The target is the ATPase component of a Mn/Zn ABC-type transporter from Petrotogaceae.

Target sequence: MKKEKVISVNNLNYSVEDNEILKFITFDIYKKDFVGIIGPNGAGKSTLIKILIGEIENYQGKVEINGKIGYVPQKDEFDRTFPIKAYEVVLMGMYKSVGLLKRYKKSDIEKVRETMKKLNIEYLFDRNVGKLSGGEYQKVSLARALVSDPDILILDEPEAGVDKKGQNMIYDILERLNDELGLTIILVSHDISMVVKKTNKVMCLNRTLHCHKNAIDVTADDLKNIYAEEMEILVHINQPLKVVSKND

Starting nanobody, numbered sequentially along the chain: QVQLVESGGGLVQAGGSLRLSCAASGSNVDGLINGWYRQAPGKERELVAAITFLGYLVYADSVKGRFTISRDNAKNTVYLQMNSLKPEDTAVYYCNFILLLGIKGRLKYHAYWGKGTPVTVSS

Backbone model:
Amino acid sequence: MKKEKVISVNNLNYSVEDNEILKFITFDIYKKDFVGIIGPNGAGKSTLIKILIGEIENYQGKVEINGKIGYVPQKDEFDRTFPIKAYEVVLMGMYKSVGLLKRYKKSDIEKVRETMKKLNIEYLFDRNVGKLSGGEYQKVSLARALVSDPDILILDEPEAGVDKKGQNMIYDILERLNDELGLTIILVSHDISMVVKKTNKVMCLNRTLHCHKNAIDVTADDLKNIYAEEMEILVHINQPLKVVSKND
Amino acid sequence: QVQLVESGGGLVQAGGSLRLSCAASGSNVDGLINGWYRQAPGKERELVAAITFLGYLVYADSVKGRFTISRDNAKNTVYLQMNSLKPEDTAVYYCNFILLLGIKGRLKYHAYWGKGTPVTVSS
Repeated sequence: MKKEKVISVNNLNYSVEDNEILKFITFDIYKKDFVGIIGPNGAGKSTLIKILIGEIENYQGKVEINGKIGYVPQKDEFDRTFPIKAYEVVLMGMYKSVGLLKRYKKSDIEKVRETMKKLNIEYLFDRNVGKLSGGEYQKVSLARALVSDPDILILDEPEAGVDKKGQNMIYDILERLNDELGLTIILVSHDISMVVKKTNKVMCLNRTLHCHKNAIDVTADDLKNIYAEEMEILVHINQPLKVVSKND
Repeated sequence: QVQLVESGGGLVQAGGSLRLSCAASGSNVDGLINGWYRQAPGKERELVAAITFLGYLVYADSVKGRFTISRDNAKNTVYLQMNSLKPEDTAVYYCNFILLLGIKGRLKYHAYWGKGTPVTVSS
């Protein structure tokens, strides 16, 4: 089967007040890829995502995107005091396809229910958003990103603010979406071992693109090249840069 | 930009009624949520009543059956009818409009708040 290119980035450069955030970024992403983007804090990961989703436009280089993007932002702190139900939050994902909020049909609400059902969160349908756990909210945010039937799903640190059990459930859902539905997924994460385990491609970002390879080919040297000082800090404070235990 | 103008507050005896109004002006006032909150001295701001973009009504337990929120979309105005008022209802009442501002790769919204209108319920 011939691979279809859905994202093409060529010589992307972006600076803020002479601070170089991204330099010489070049890569392609193909339909059905599950790509993990890793790198230290300040590496430019969120900036790259903002460029891909069109939030940042004043960059140099060429960015081409062929398909509709669903986006799950890093810990989207929807104001939990808003008196709004989970299904209404999911429904907001249809804004572009429906237009004005006041024109939603019964079929749109059924699409929301079906999307929530796929994520095993239909029981949250009428739950006030303020009563959701961090993991439950992340699944609602994921449903919002999926309800418009995107071609490409982009997630920015979906593990943030979610306990380990909830994180594992989110990663299992993403793996299923990629494997069973052929959804192209781009995951930015600090959970290196989970990224290498669950994705098929890895991008190692620290201002430049230090690696872009199959996940099974990622080496300890790749990680040292982008995490050198932070690996030392992480081992000292908290465990485990366990990527070296990937297969052994 | 959206401006919110509140009116109808004041002093009233227990058992009395007040009607609060909140008019929104400005361009593009598509309301995601319209509501009323209140803050008594020494307490946190709390939701009193709200109406969602699908028309669902939300009330705090303490005001159910006594307060009614309504909306006039043609006038971009939200009302709070407060009946059978109690001294415990004494607070500054704030109107709130949460508007959807559109997206570029994600949904964006902004919350607008009125300046507040004091309500005092005397014994």

All structures and binding effects here are computed rather than measured, so they may be mistaken.

The first design changes binder Tyr56 to Ser, Gly102 to Leu and Tyr109 to Glu, and is predicted to strengthen binding. Gly102 had no stable partner, whereas leucine lies against target Met92 and Arg144 and makes a main-chain hydrogen bond with Lys96. Glu109 keeps the tyrosine's contacts with target Phe78, Asp79 and Phe82 and adds a backbone bond to Glu77, while position 56 stays peripheral. The pose also shifts, so no single edit can take the credit. This design becomes the reference, the running best on which further edits are made.

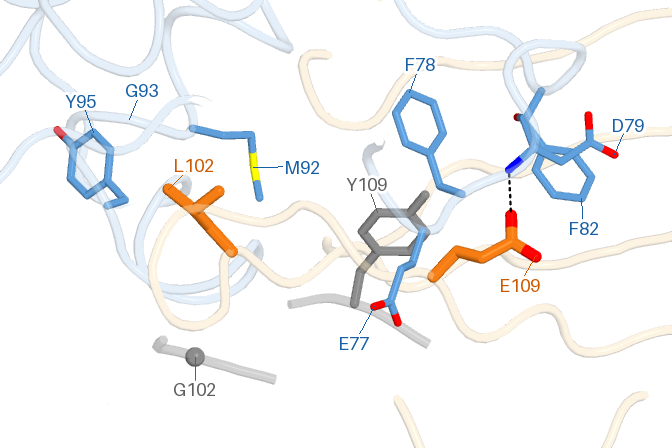
Tyr109 to Glu and Gly102 to Leu near target Glu77, Phe78, Phe82 and Met92, with old side chains gray, new ones orange and target residues blue. The close-ups each come from a single predicted structure, whose polar contacts are dashed; the text follows the consensus of the predictions, so the two can differ.

With binder Lys104 to Tyr, in CDR3, computed binding goes up. The lysine met only target Gly54, but tyrosine also covers Glu55, Ser97 and Val98 and pairs its backbone with Ser97. A broad ring probably spans these target loops better than a flexible chain does. The edit is carried forward.

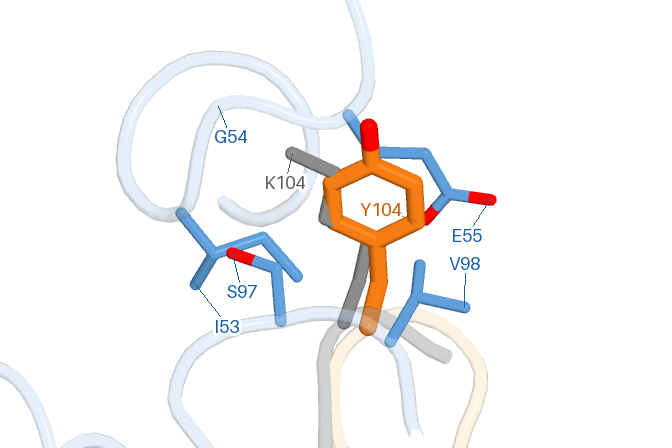
Lys104 to Tyr beside target Gly54, Glu55, Ser97 and Val98.

Binder Ile98 to Leu is predicted to be tolerated, with no clear change. Both isomers touch target Phe82, and leucine also reaches Ile84, while a few contacts elsewhere drop away. Rearranging the same hydrophobic bulk seems to gain little, and the reference keeps isoleucine.

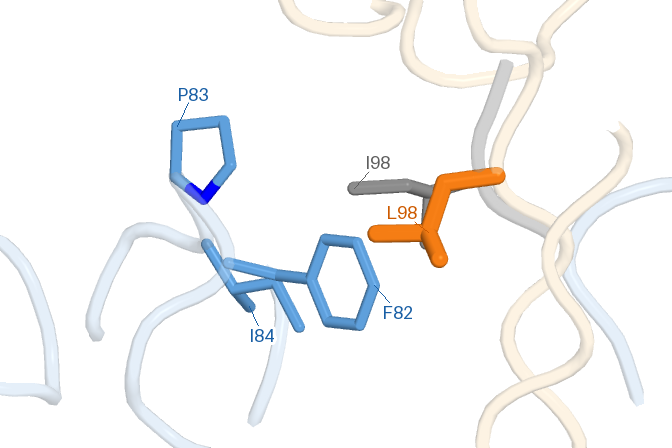
Ile98 to Leu with target Phe82, Pro83 and Ile84.

Changing binder Arg106 to Tyr is predicted to weaken binding. Arginine forms salt bridges with target Glu55 and Glu77 and rests against Pro73. Tyrosine hydrogen-bonds to Glu55 and touches Tyr71 and Pro73, but carries no charge. This acidic part of the target apparently prefers a cation, so arginine stays.

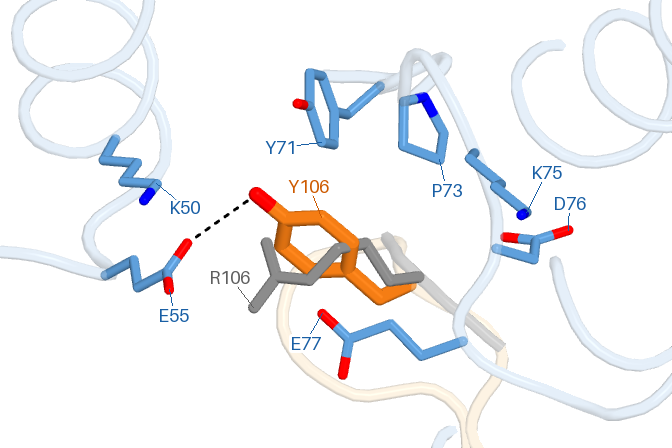
Arg106 to Tyr among target Glu55, Tyr71, Pro73 and Glu77.

Pairing Gly105 to Met with Leu107 to Glu makes the nanobody far less likely to bind, by the model. The complex cannot be placed reliably, so only the old contacts offer clues. The Gly105 backbone bonds to target Arg144, and Leu107 nestles among target Asp76, Phe78, Val89, Met92 and Arg144. Burying a carboxylate in that largely greasy site could be costly, as could adding bulk at the glycine. Neither edit is kept.

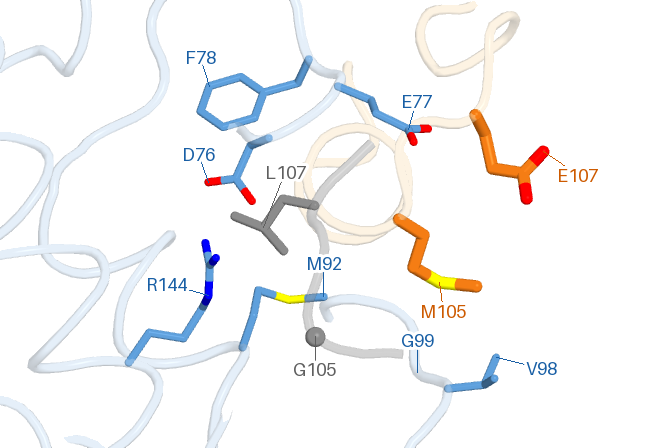
Leu107 to Glu and Gly105 to Met, laid onto the earlier pose, near target Phe78, Met92 and Arg144.

Computed binding goes down with binder Thr52 to Tyr, in CDR2. Threonine touches target Lys85 and hydrogen-bonds to Tyr87. Tyrosine instead lies along Pro83, Ile84 and Lys85 and bonds to Asn128, while binder Leu100 loses its hold on target Leu101. The larger ring may win local contacts at the expense of the fit elsewhere. The reference is unchanged.

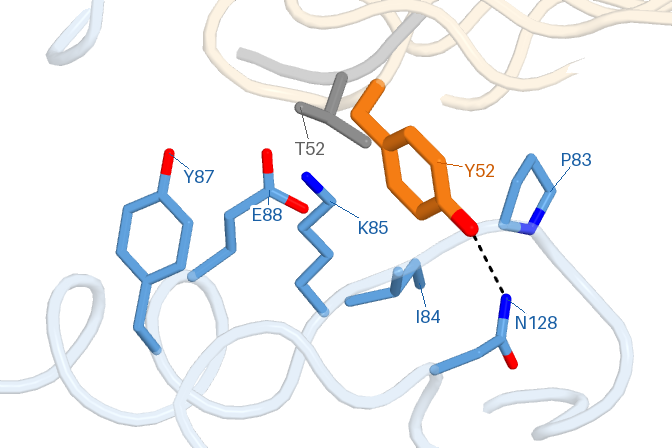
Thr52 to Tyr near target Pro83, Ile84, Lys85, Tyr87 and Asn128.

Binder Leu100 to Arg, together with Leu101 to Ile, is predicted to be very damaging. Leu100 sat against target Ile84, Met92 and Leu101, with a backbone bond to the last. Arginine retains only Ile84 from that set and bonds to the target's Pro83 backbone. Binder Ile101 merely grazes the surface, where leucine had engaged target Leu100. Lost hydrophobic contact is a plausible cause, though the edits cannot be separated, and both are dropped.

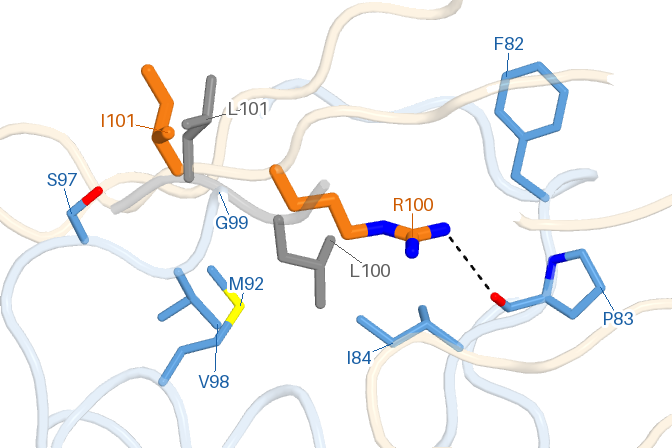
Leu100 to Arg and Leu101 to Ile with target Pro83, Ile84, Met92 and Val98.

The next design combines binder Thr52 to Val, Ile98 to Phe and Leu107 to Ile, and computed binding falls sharply. Valine has no hydroxyl to bond with target Tyr87, and touches Pro83 instead of Lys85. Phe98 still meets target Phe82, and Ile107 keeps all of the leucine's partners. Position 52 shows the most visible change, but a poorer fit at either of the others could also contribute. The reference stands.

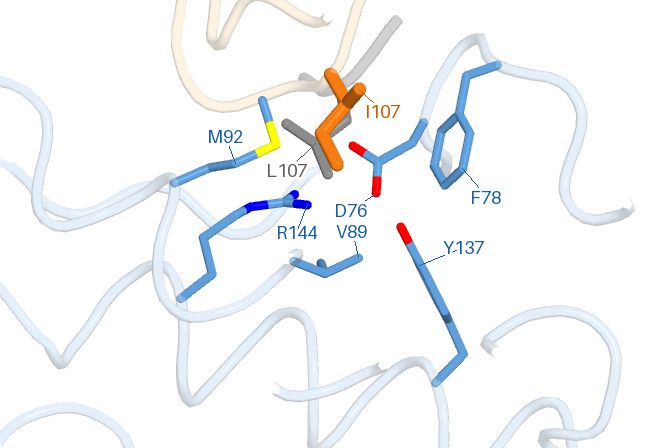
Leu107 to Ile among target Asp76, Phe78, Val89, Met92 and Arg144.

Binder Ile33 to Asn plus Leu54 to Ala is predicted to be advantageous. Residue 33 moves from target Glu88 to Phe82. Residue 54 leaves target Tyr87 and Ile109 for Glu88 and the target's own Tyr104, to which its backbone hydrogen-bonds. Binder Thr52 also switches its hydrogen bond from target Tyr87 to Glu88. The edits may together let CDR1 and CDR2 settle more comfortably, and both enter the reference.

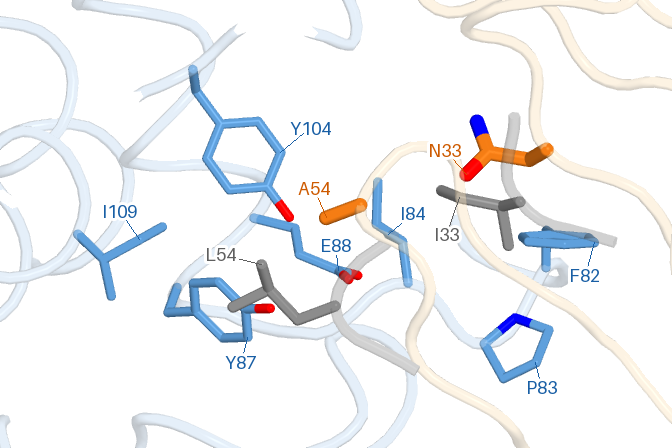
Leu54 to Ala and Ile33 to Asn near target Phe82, Tyr87, Glu88 and Tyr104.

Taken together, binder Thr52 to His, Ser56 to Arg and Tyr104 to Gln are predicted to weaken binding greatly. His52 still bonds to target Glu88, and Arg56 forms a salt bridge with it, but also brings positive charge close to target Lys85. Gln104 loses target Gly54, and binder Phe53 comes away from target Ile84, Glu88 and Leu91. Crowding in CDR2 and the missing ring at 104 could each outweigh the new salt bridge. None of these is retained.

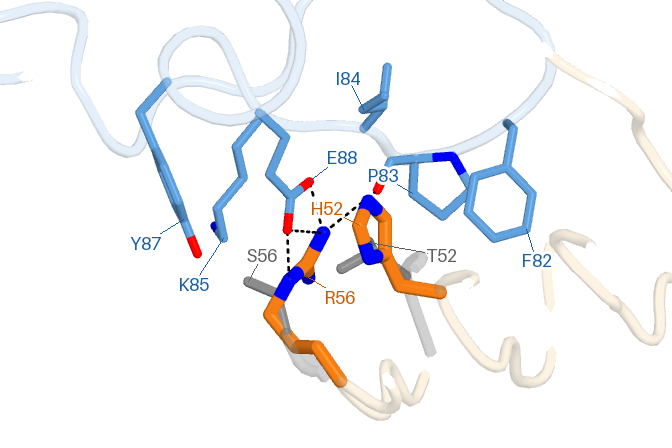
Ser56 to Arg and Thr52 to His beside target Phe82, Pro83, Lys85 and Glu88.

With Ile98 to Arg, the nanobody is more likely to bind, by the model. Arginine preserves the contact with target Phe82 and extends to Asp79, forming a salt bridge. Its hydrocarbon stem seems to do the isoleucine's job, while its charged tip supplies something the earlier leucine could not. Arg98 joins the reference.

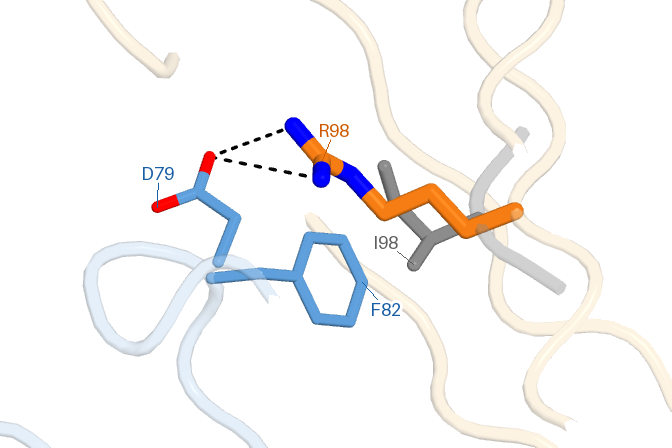
Ile98 to Arg with target Asp79 and Phe82.

Binder Asp30 to Phe leaves computed binding about level. The aspartate only brushes target Leu100 and Lys102, and phenylalanine finds no lasting partner. This CDR1 position appears too peripheral for a ring to help, so the edit is set aside.

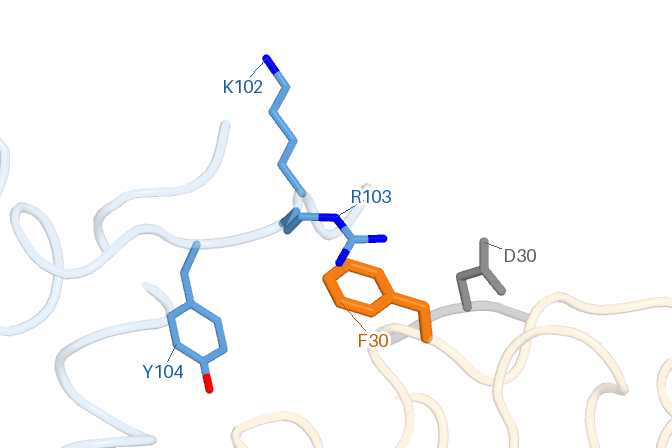
Asp30 to Phe with target Lys102, Arg103 and Tyr104.

Combining binder Ala50 to Asn with Thr52 to Ser is predicted to be damaging. Alanine touches target Phe82 and Pro83, whereas asparagine holds only Pro83. Serine preserves the hydrogen bond to target Glu88 but loses the threonine's close fit against it. Either loss of packing might explain the result, and the reference keeps both original residues.

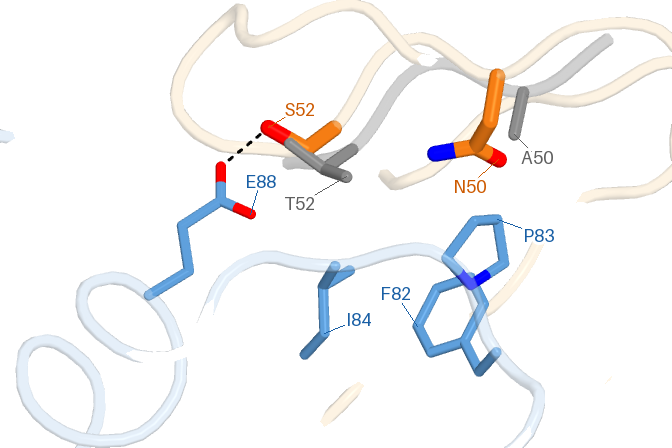
Thr52 to Ser and Ala50 to Asn near target Phe82, Pro83, Ile84 and Glu88.

For binder Val58 to Leu, Arg98 to Leu and Glu109 to Tyr, computed binding goes down. Leu58 adds target Asn128 to the existing Pro83 contact. Leu98 stays on target Phe82 but forfeits the Asp79 salt bridge. Tyr109 gains Phe82 and removes a like charge near Asp79, yet loses the hydrogen bonds to the target backbone at Glu77 and Asp79. Losing the salt bridge probably contributes, given the predicted gain from Arg98 alone. The design is not adopted.

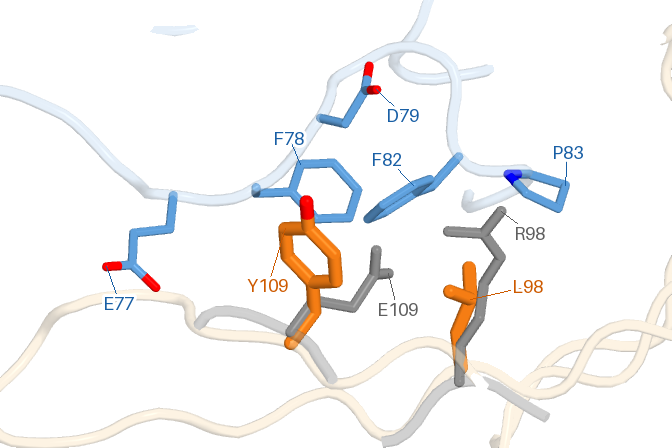
Glu109 to Tyr and Arg98 to Leu beside target Glu77, Phe78, Asp79 and Phe82.

Binder Leu32 to Ile makes essentially no difference to predicted binding. Leucine touches target Leu100 and isoleucine has no consistent contact, which suggests that this interaction is dispensable. The reference retains leucine.

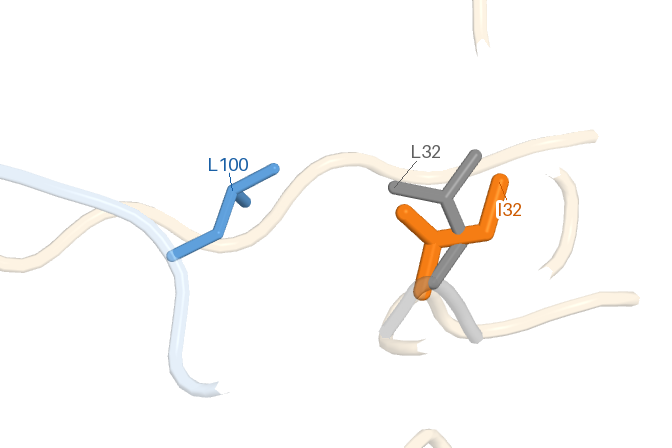
Leu32 to Ile with target Leu100.

Binder Phe53 to Tyr with Leu107 to Ile is predicted to be tolerated, without a gain. Tyr53 remains against target Ile84, Glu88, Leu91 and Met92, trading target Leu101 for a hydrogen bond to the Glu88 backbone. Ile107 keeps the leucine's partners except target Val89. This hints that Ile107 was not the main problem when it accompanied Val52 and Phe98, although the surrounding sequence now differs. Neither edit is carried forward.

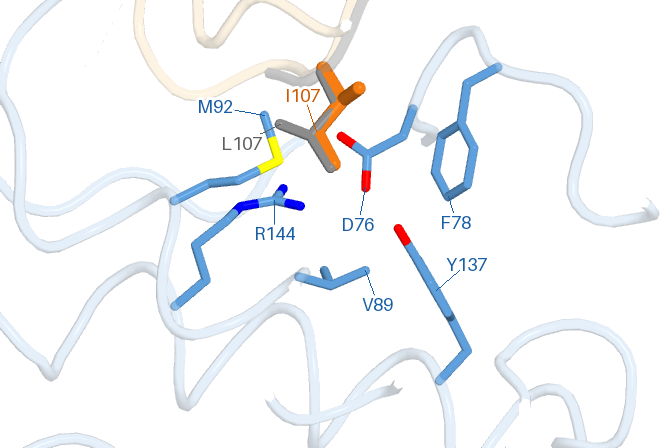
Leu107 to Ile near target Phe78, Val89, Met92, Tyr137 and Arg144.

With binder Asn34 to Leu, Gly55 to Asp and Leu101 to Arg, computed binding holds roughly steady. Residue 34 skims target Phe82 either way, and Asp55 just reaches target Tyr104, where glycine had no regular contact. Arg101 has only a loose association with target Gly99 and Leu100, which the leucine lay against. These positions seem permissive, and the reference stays as it is.

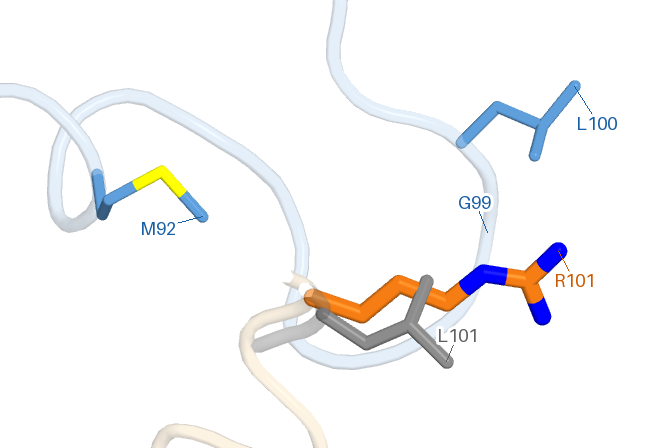
Leu101 to Arg with target Met92, Gly99 and Leu100.

The best design overall is the one that introduces Ile98 to Arg. It also carries Ile33 to Asn, Leu54 to Ala, Tyr56 to Ser, Gly102 to Leu, Lys104 to Tyr and Tyr109 to Glu. Its interface is modelled with confidence, and its predicted binding is far better than that of the starting nanobody.

Final sequence: QVQLVESGGGLVQAGGSLRLSCAASGSNVDGLNNGWYRQAPGKERELVAAITFAGSLVYADSVKGRFTISRDNAKNTVYLQMNSLKPEDTAVYYCNFRLLLLIYGRLKEHAYWGKGTPVTVSS

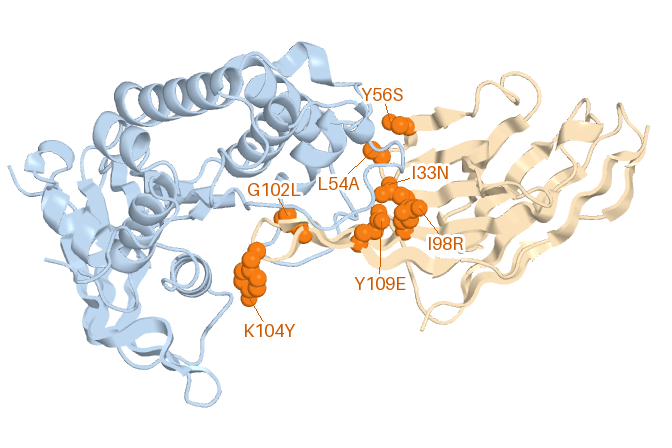
The whole final complex, with the target pale blue, the binder pale orange and side chains that differ from the start as orange spheres.

Against this target, the predictions favor a CDR3 that combines hydrophobic packing with backbone hydrogen bonds. Leucines at binder 100, 102 and 107 gather around target Met92, with 100 and 107 also meeting Phe78, while Gly105 and Glu109 add hydrogen bonds. The clearest evidence comes from single edits, which favor tyrosine at binder 104 to bridge target loops, arginine at 98 to pair with target Asp79, and arginine at 106 to face target Glu55.

In CDR2, the predictions favor an aromatic ring at 53 against target Ile84, Leu91 and Met92, surrounded by compact binder residues: Ala50, Thr52, Ala54 and Ser56. Every design replacing Thr52 fares worse, though only tyrosine is tested alone, and the evidence for the other small residues comes from combined edits.

The changes to avoid, by the model, are bulk at binder 52 and loss of the positive charge at 98 or 106. Charged residues at 100 or 107 also look risky, with the caveat that neither is tested alone. The substitutions tried at binder 30, 32, 34, 55 and 101 barely move predicted binding, so those positions appear to offer the most freedom.